# Substitutions in a minibinder against a MarR family regulator

The target was a MarR family transcriptional regulator from Oxalobacteraceae.

Target sequence: MASPKKSVKTVSVEATTLYMLAAAHHGVRTQIEAALKQFDLTPIQYTVLSVIEHKPGLSSAALARRFYVSPQNMGQLLTLLEQRGLLTRAENPENRRLLIVNLTEEGRSIQALGAIQMQAVERAALKNVPADSIDAFRDTLSIVVNTLRS

Starting binder sequence: SGMTPEELAKRFIDMLQRVFEKARAGEDADGLIDEFVKAVGLSARNSRLLKQSVPEEMKIATDAGFDDGDARGMMEEAAKNLVRLRAYEEAAQ

Predicted structure:
Amino acid sequence: MASPKKSVKTVSVEATTLYMLAAAHHGVRTQIEAALKQFDLTPIQYTVLSVIEHKPGLSSAALARRFYVSPQNMGQLLTLLEQRGLLTRAENPENRRLLIVNLTEEGRSIQALGAIQMQAVERAALKNVPADSIDAFRDTLSIVVNTLRS
Amino acid sequence: SGMTPEELAKRFIDMLQRVFEKARAGEDADGLIDEFVKAVGLSARNSRLLKQSVPEEMKIATDAGFDDGDARGMMEEAAKNLVRLRAYEEAAQ
């Protein structure tokens, strides 16, 4: 009951789960866009850099699948980031038809600086969620995302 | 450039704690940030971006009403990223 840190107004009790997800996305997206503007990065551009940093050796095709975009759209996004000097693409030695994407040192630097802002945004968004609930929340969200992906 | 990663992280967290206290008091902290940035020895570009990032991080924390525990967690995560940034800068030299 007396939940002093929980005086955040809630969405209507009649709201569907999908409406609640959309409302959370909208609020977080606004904060993410503001936080990344100083780095000249869109939310998807930053997330692509972050994925490449934490999962090196992904192909552009694997990235397209991971981000639910066409290979053409991912290729265009990667070209823009490459032109900014943030990543490189090179042939996979084991399959020369695949291009492997890696961050440059500047790309890693920008990702590290962006992560400082993004982690603050995430902490702020989750501030009133009990700490011991966060992993279960992430697991549940992952299930929903994977279901919609298929 | 002579600091260990652990010393760098500690100095960054100490600086962030002082900046957070000034932000909660409505006071300017640019001198603290400038002193730290000069001591780290990053490239001019990354030094400028870090000087912009610290006040924005503190604004996020104060607008969200972080208590000391929230703020400490944020600072520890930020320090891990700063250590990575310095390591990338050193590898490029």

None of these binders was made or assayed; all structures and binding effects are predictions.

## Binder helix 3 at target Leu113 and Gln117

The first mutant carried p.Leu50Asn in binder helix 3, where leucine had rested against target Leu113. It was predicted to engage the target far less strongly than the running best, then the starting design. No reliable bound arrangement emerged, possibly because a polar amide suited this nonpolar site poorly. Leu50 was retained.

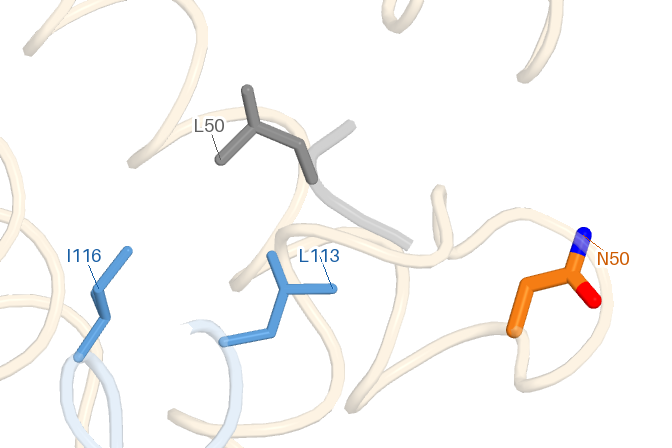
The p.Leu50Asn mutant is laid onto the earlier design's pose, with the old side chain gray, the new one orange, and target Leu113 and Ile116 blue. Only one of the repeated predictions is pictured each time, with dashes for its possible hydrogen bonds; the text goes by what most predictions agree on, which may be fewer bonds.

One turn along, p.Ser53Ala replaced a serine joined to target Gln117 by a backbone hydrogen bond. Computationally, this mutant bound favorably compared with the running best and took its place. Ala53 and binder Glu56 now lay against Gln117, while target Gln119 exchanged its hydrogen bond with binder Asn81 for bonds with Glu57 and Met74. Alanine's preference for helices may have steadied this segment.

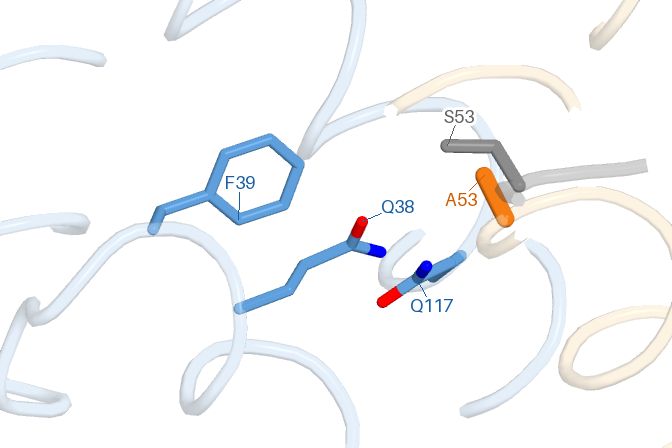
The p.Ser53Ala site is shown with target Gln38, Phe39 and Gln117.

## The binder's loop and helix 4

The next mutant combined p.Phe66Asp and p.Glu77Trp. Phe66, in the loop, had covered target Arg123, Ala124 and Lys127; Glu77, in helix 4, had touched target Gln119 and formed a salt bridge with Arg123. Binding was expected to decrease sharply relative to the running best, and the pair was discarded. The complex could not be modelled with confidence. Loss of the aromatic ring, the salt bridge or both could have been responsible.

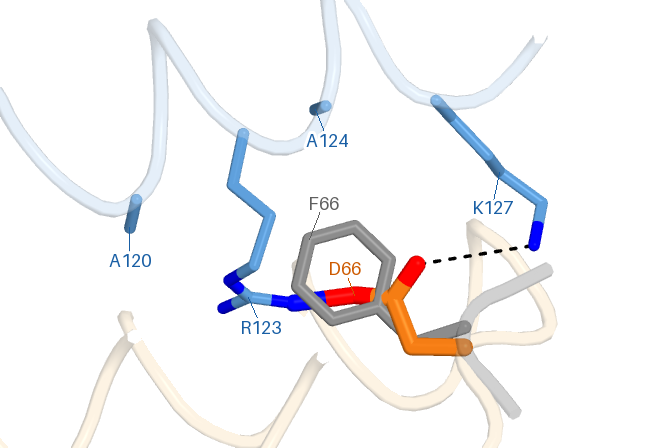
The p.Phe66Asp site is shown with target Ala120, Arg123, Ala124 and Lys127.

Within helix 4, p.Glu77Asn removed the charge facing target Arg123, while p.Leu85Phe enlarged a side chain lying against target Ser109 and Leu113. Their predicted effect on binding, judged against the running best, was a large reduction, and neither was kept. No dependable pose was found, and this mutant alone could not distinguish lost charge from added bulk.

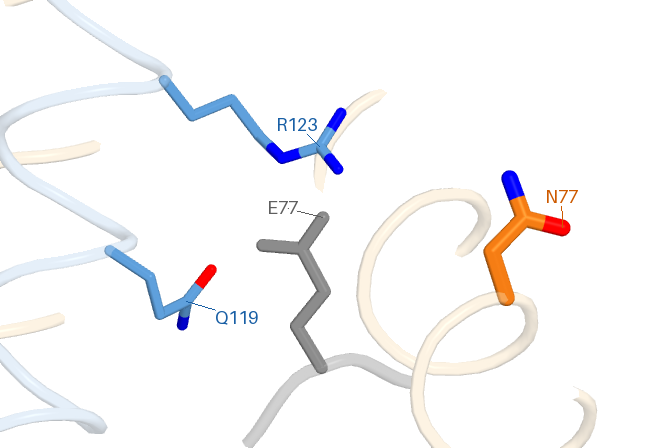
The p.Glu77Asn substitution is laid onto the earlier pose beside target Gln119 and Arg123.

Farther along, p.Tyr88Phe removed the hydroxyl from a tyrosine that had hydrogen-bonded to target Glu53 and contacted Arg108 and Ala112. This mutant roughly matched the running best in modelled binding and was not adopted. Phe88 kept only the Arg108 contact, and target Gln119 switched back to binder Asn81. The bond to Glu53 therefore seemed dispensable.

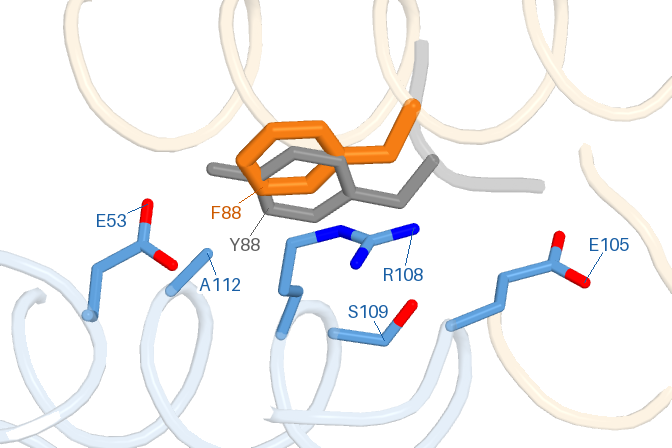
The p.Tyr88Phe site is shown with target Glu53, Arg108 and Ala112.

## Binder helix 3 along the target's helical face

The substitution p.Glu57Leu replaced a helix 3 glutamate that had leaned on target Ile116 and hydrogen-bonded to Gln119. The mutant was predicted to engage the target far more strongly than the running best, which it replaced. Leu57 kept the Ile116 contact, and binder Asn81 took over bonding to Gln119 from positions 57 and 74. Binder Ala53 and Glu56 stopped packing against target Gln117, but Ala53 gained backbone hydrogen bonds with it and with target Gln38. Leucine probably covered the nonpolar Ile116 without the cost of stripping water from a carboxylate.

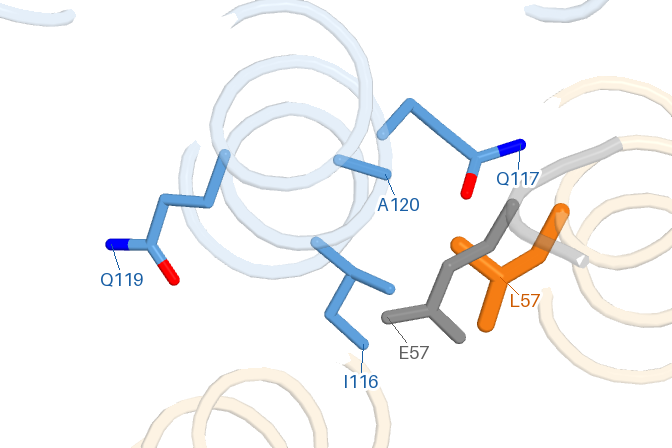
The p.Glu57Leu site is shown with target Ile116, Gln117, Gln119 and Ala120.

Together, p.Leu57Phe and p.Ala78Pro altered residues that had met target Ile116 from helices 3 and 4, respectively. Computationally, this mutant bound unfavorably compared with the running best and was dropped. Both residues still touched Ile116, with Phe57 also reaching target Ala120 and Pro78 reaching Gln119. Other packing appeared, but binder Leu50 left target Leu113 and binder Ala53 lost its hydrogen bonds. The larger ring may have shifted the interface, or proline may have distorted helix 4.

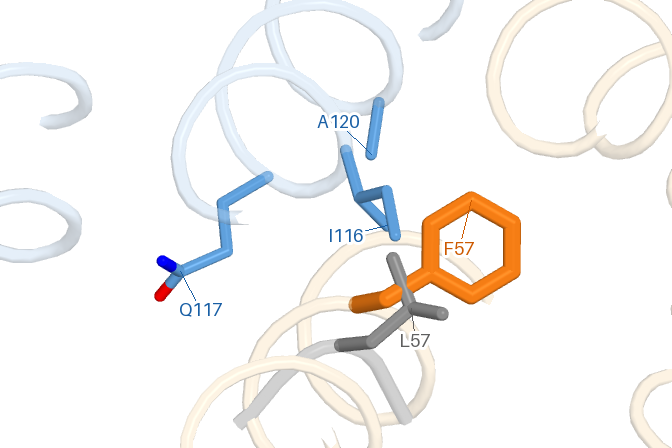
The p.Leu57Phe site is shown with target Ile116, Gln117 and Ala120.

Next, p.Leu50Val shortened the side chain resting on target Leu113. Binding was expected to stay about level with the running best, so leucine remained. Val50 only grazed Leu113. Set beside the asparagine result, this suggested that nonpolar character mattered more here than close contact with the target.

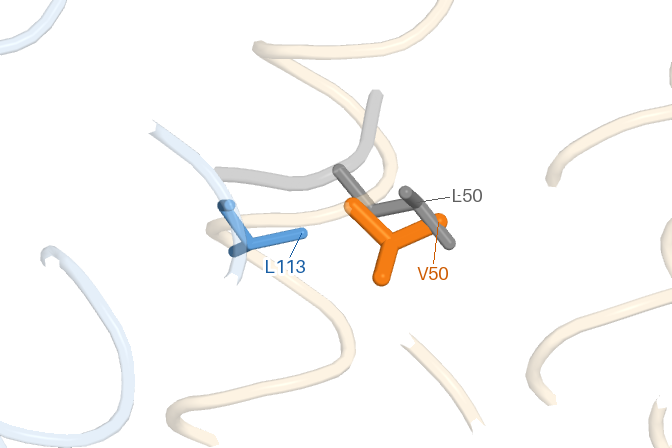
The p.Leu50Val site is shown with target Leu113.

Another helix 3 mutant paired p.Arg45Leu with p.Ile60Pro. Arg45 had formed a salt bridge with target Glu106, and Ile60 had sat against target Ala120 and Val121. The computed effect on binding, judged against the running best, was a large reduction, and both substitutions were rejected. No trustworthy complex emerged. Proline, lacking a backbone amide hydrogen, may have broken the helix, although the missing salt bridge could also have contributed.

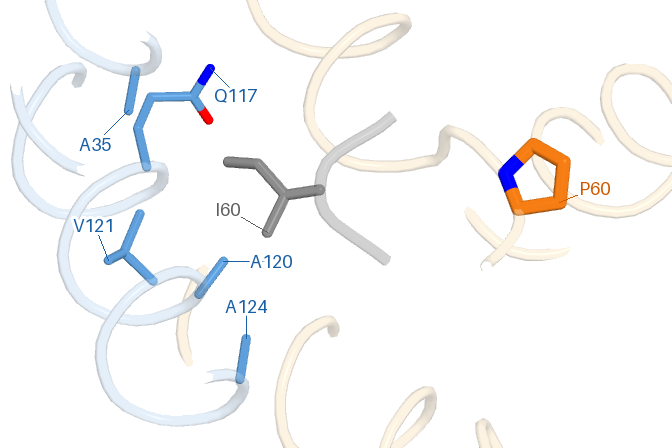
The p.Ile60Pro substitution is laid onto the earlier pose near target Ala120, Val121 and Ala124.

## Binder helix 4 at target Lys127 and Ala120

Early in helix 4, p.Asp70Gln replaced an aspartate that had lain against target Lys127. This mutant outperformed the running best in predicted binding and was carried forward. Gln70 touched the same lysine, so the contacts did not explain the gain. Glutamine's greater tendency to form helices was one possible cause.

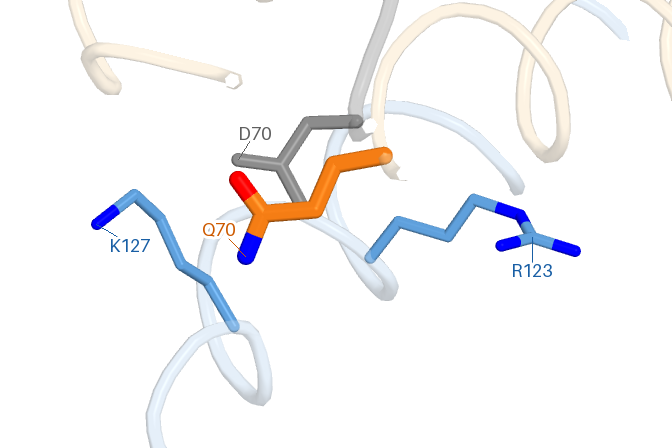
The p.Asp70Gln site is shown with target Arg123 and Lys127.

A turn later, p.Met74Ala truncated the methionine that had covered target Ala120. The mutant was predicted to engage the target far less strongly than the running best and was set aside. It could not be placed reliably on the target. With only a methyl group on Ala120, the binder probably needed a long side chain to fill the intervening space.

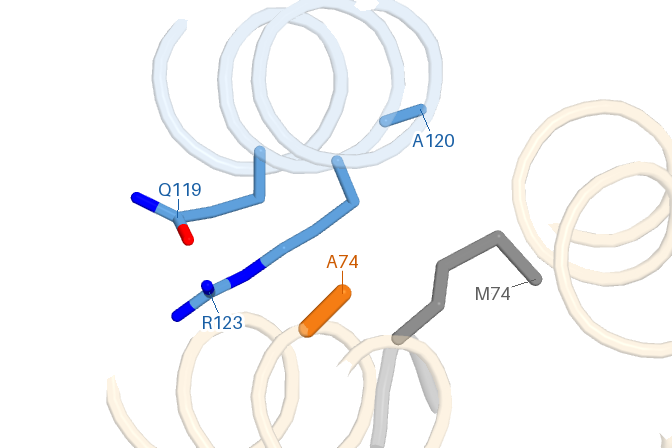
The p.Met74Ala site is shown with target Gln119, Ala120 and Arg123.

## Around target Leu113

The substitution p.Leu85Phe was then made alone, at the helix 4 leucine contacting target Ser109 and Leu113. Computationally, it bound very unfavorably compared with the running best, which stood. Phe85 kept both partners, but binder Leu50 lost Leu113, binder Met74 reached target Arg123, and binder Arg45 approached the like-charged target Arg84. The ring apparently displaced the binder, and might have sufficed to explain the earlier result with p.Glu77Asn.

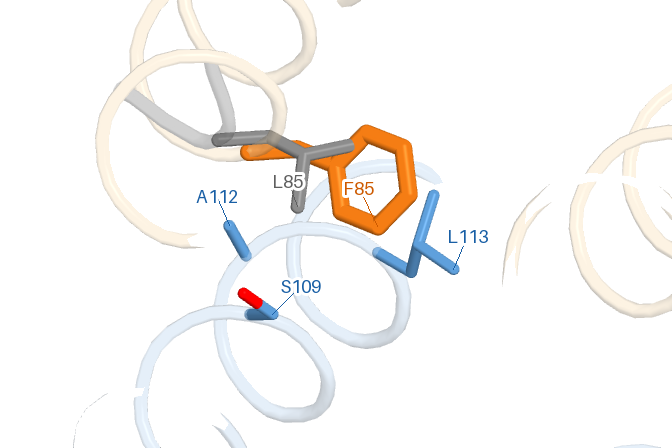
The p.Leu85Phe site is shown with target Ser109, Ala112 and Leu113.

In helix 3, p.Leu50Phe put a ring in place of another leucine touching target Leu113. Binding was expected to decrease relative to the running best, and Leu50 again stayed. Phe50 made only marginal contact with Leu113. Because the tolerated valine had done likewise, the ring's bulk or shape was the likelier cause.

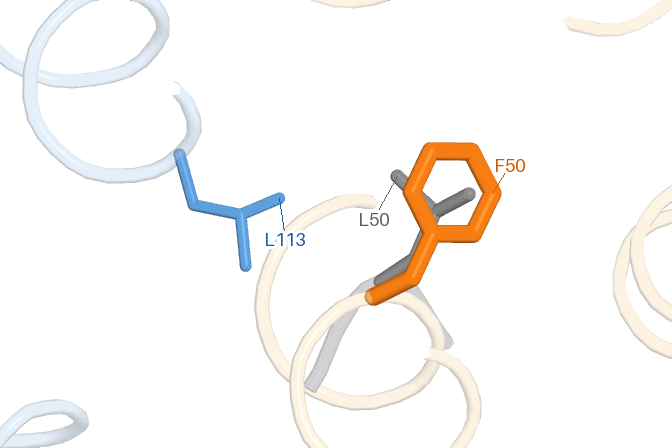
The p.Leu50Phe site is shown with target Leu113.

## The charged edges of the interface

In helix 4, p.Glu77Asp was combined with p.Tyr88Ile. Glu77 had touched target Gln119 and paired with Arg123; Tyr88 had bonded to target Glu53 and rested on Arg108. The predicted effect on binding, judged against the running best, was an improvement, and both were kept. Asp77 preserved the salt bridge and Gln119 contact, though it no longer packed against Arg123. Ile88 gave up the hydrogen bond and lay against target Glu105 and Arg108, perhaps fitting their nonpolar stems. Neither substitution could be credited alone.

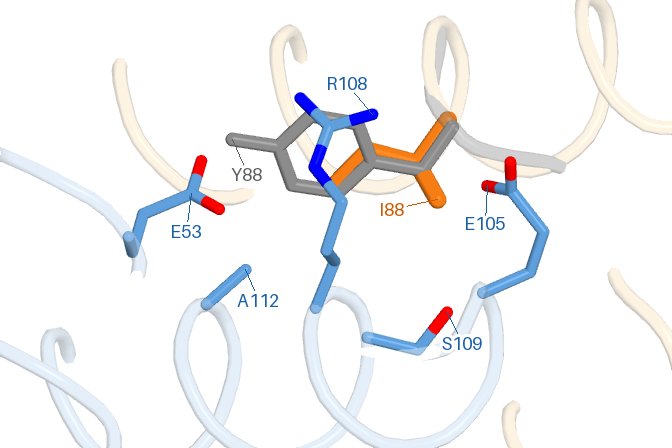
The p.Tyr88Ile site is shown with target Glu53, Glu105 and Arg108.

Also in helix 4, p.Gly73Thr added a side chain where glycine had made a backbone hydrogen bond with target Arg123. This mutant approximately matched the running best in computed binding, and glycine stayed. Thr73 rested against Arg123 instead, apparently an even exchange.

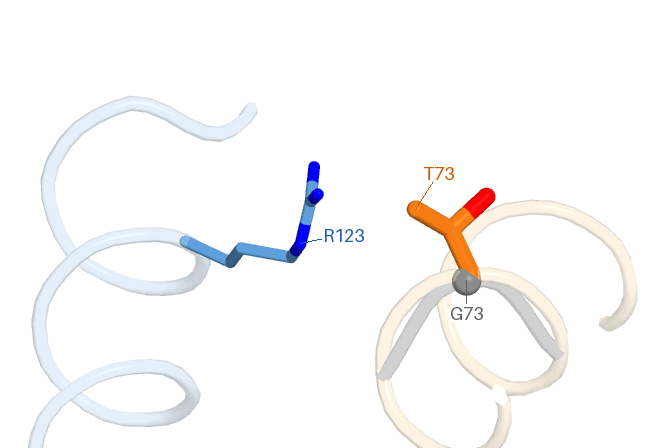
The p.Gly73Thr site is shown with target Arg123.

In helix 3, p.Arg45Lys replaced an arginine that had packed against and paired with target Glu106, close to target Arg84. The mutant was predicted to engage the target about as strongly as the running best and was not adopted. Lys45 kept only the salt bridge, so reduced repulsion may have offset lost packing.

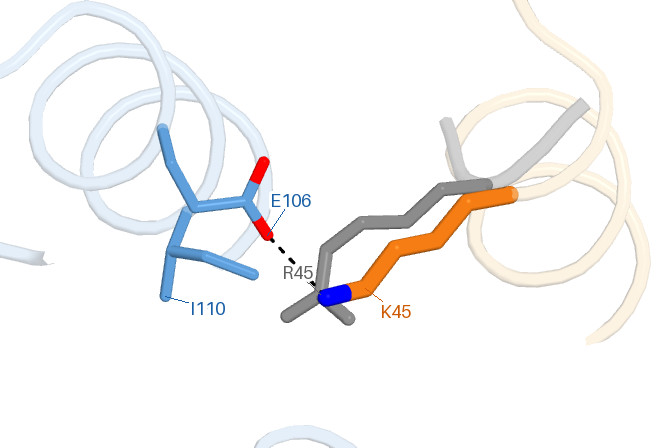
The p.Arg45Lys site is shown with target Glu106 and Ile110.

## The interface as a whole

The best design overall carried p.Ser53Ala, p.Glu57Leu, p.Asp70Gln, p.Glu77Asp and p.Tyr88Ile. It was predicted to bind far better than the starting design, with a confidently modelled interface.

Final binder sequence: SGMTPEELAKRFIDMLQRVFEKARAGEDADGLIDEFVKAVGLSARNSRLLKQAVPELMKIATDAGFDDGQARGMMEDAAKNLVRLRAIEEAAQ

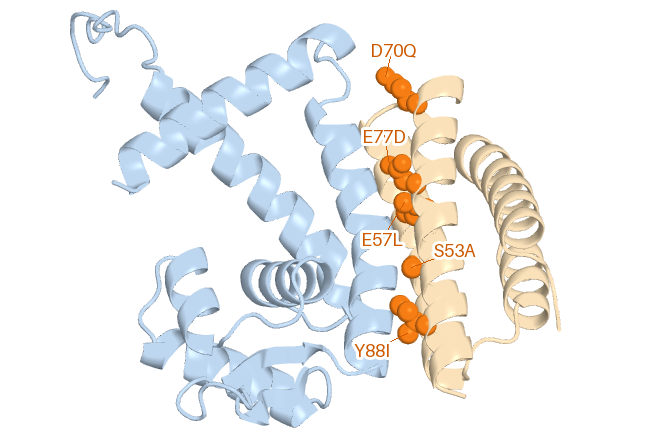
The final complex shows the target in pale blue, the binder in pale orange, and side chains differing from the start as orange spheres.

The predictions favored a nonpolar binder face over target Leu113, Ile116, Ala120 and Val121, supplied by Leu49, Leu50, Leu57, Ile60, Met74, Ala78 and Leu85, with binder Phe66 extending it to target Ala124. Leucine at 57 gave the largest predicted gain, while alanine at 53 and glutamine at 70 also helped. At the edges, the favored designs kept a positive residue at 45 opposite target Glu106 and an acidic one at 77 opposite target Arg123, whereas binder position 88 needed no hydrogen bond.

The predictions argued against asparagine at 50, phenylalanine at 50 or 85, and truncating Met74 to alanine. Less certainly, because these substitutions came in pairs, they also disfavored proline within either contacting helix and a charge in place of Phe66.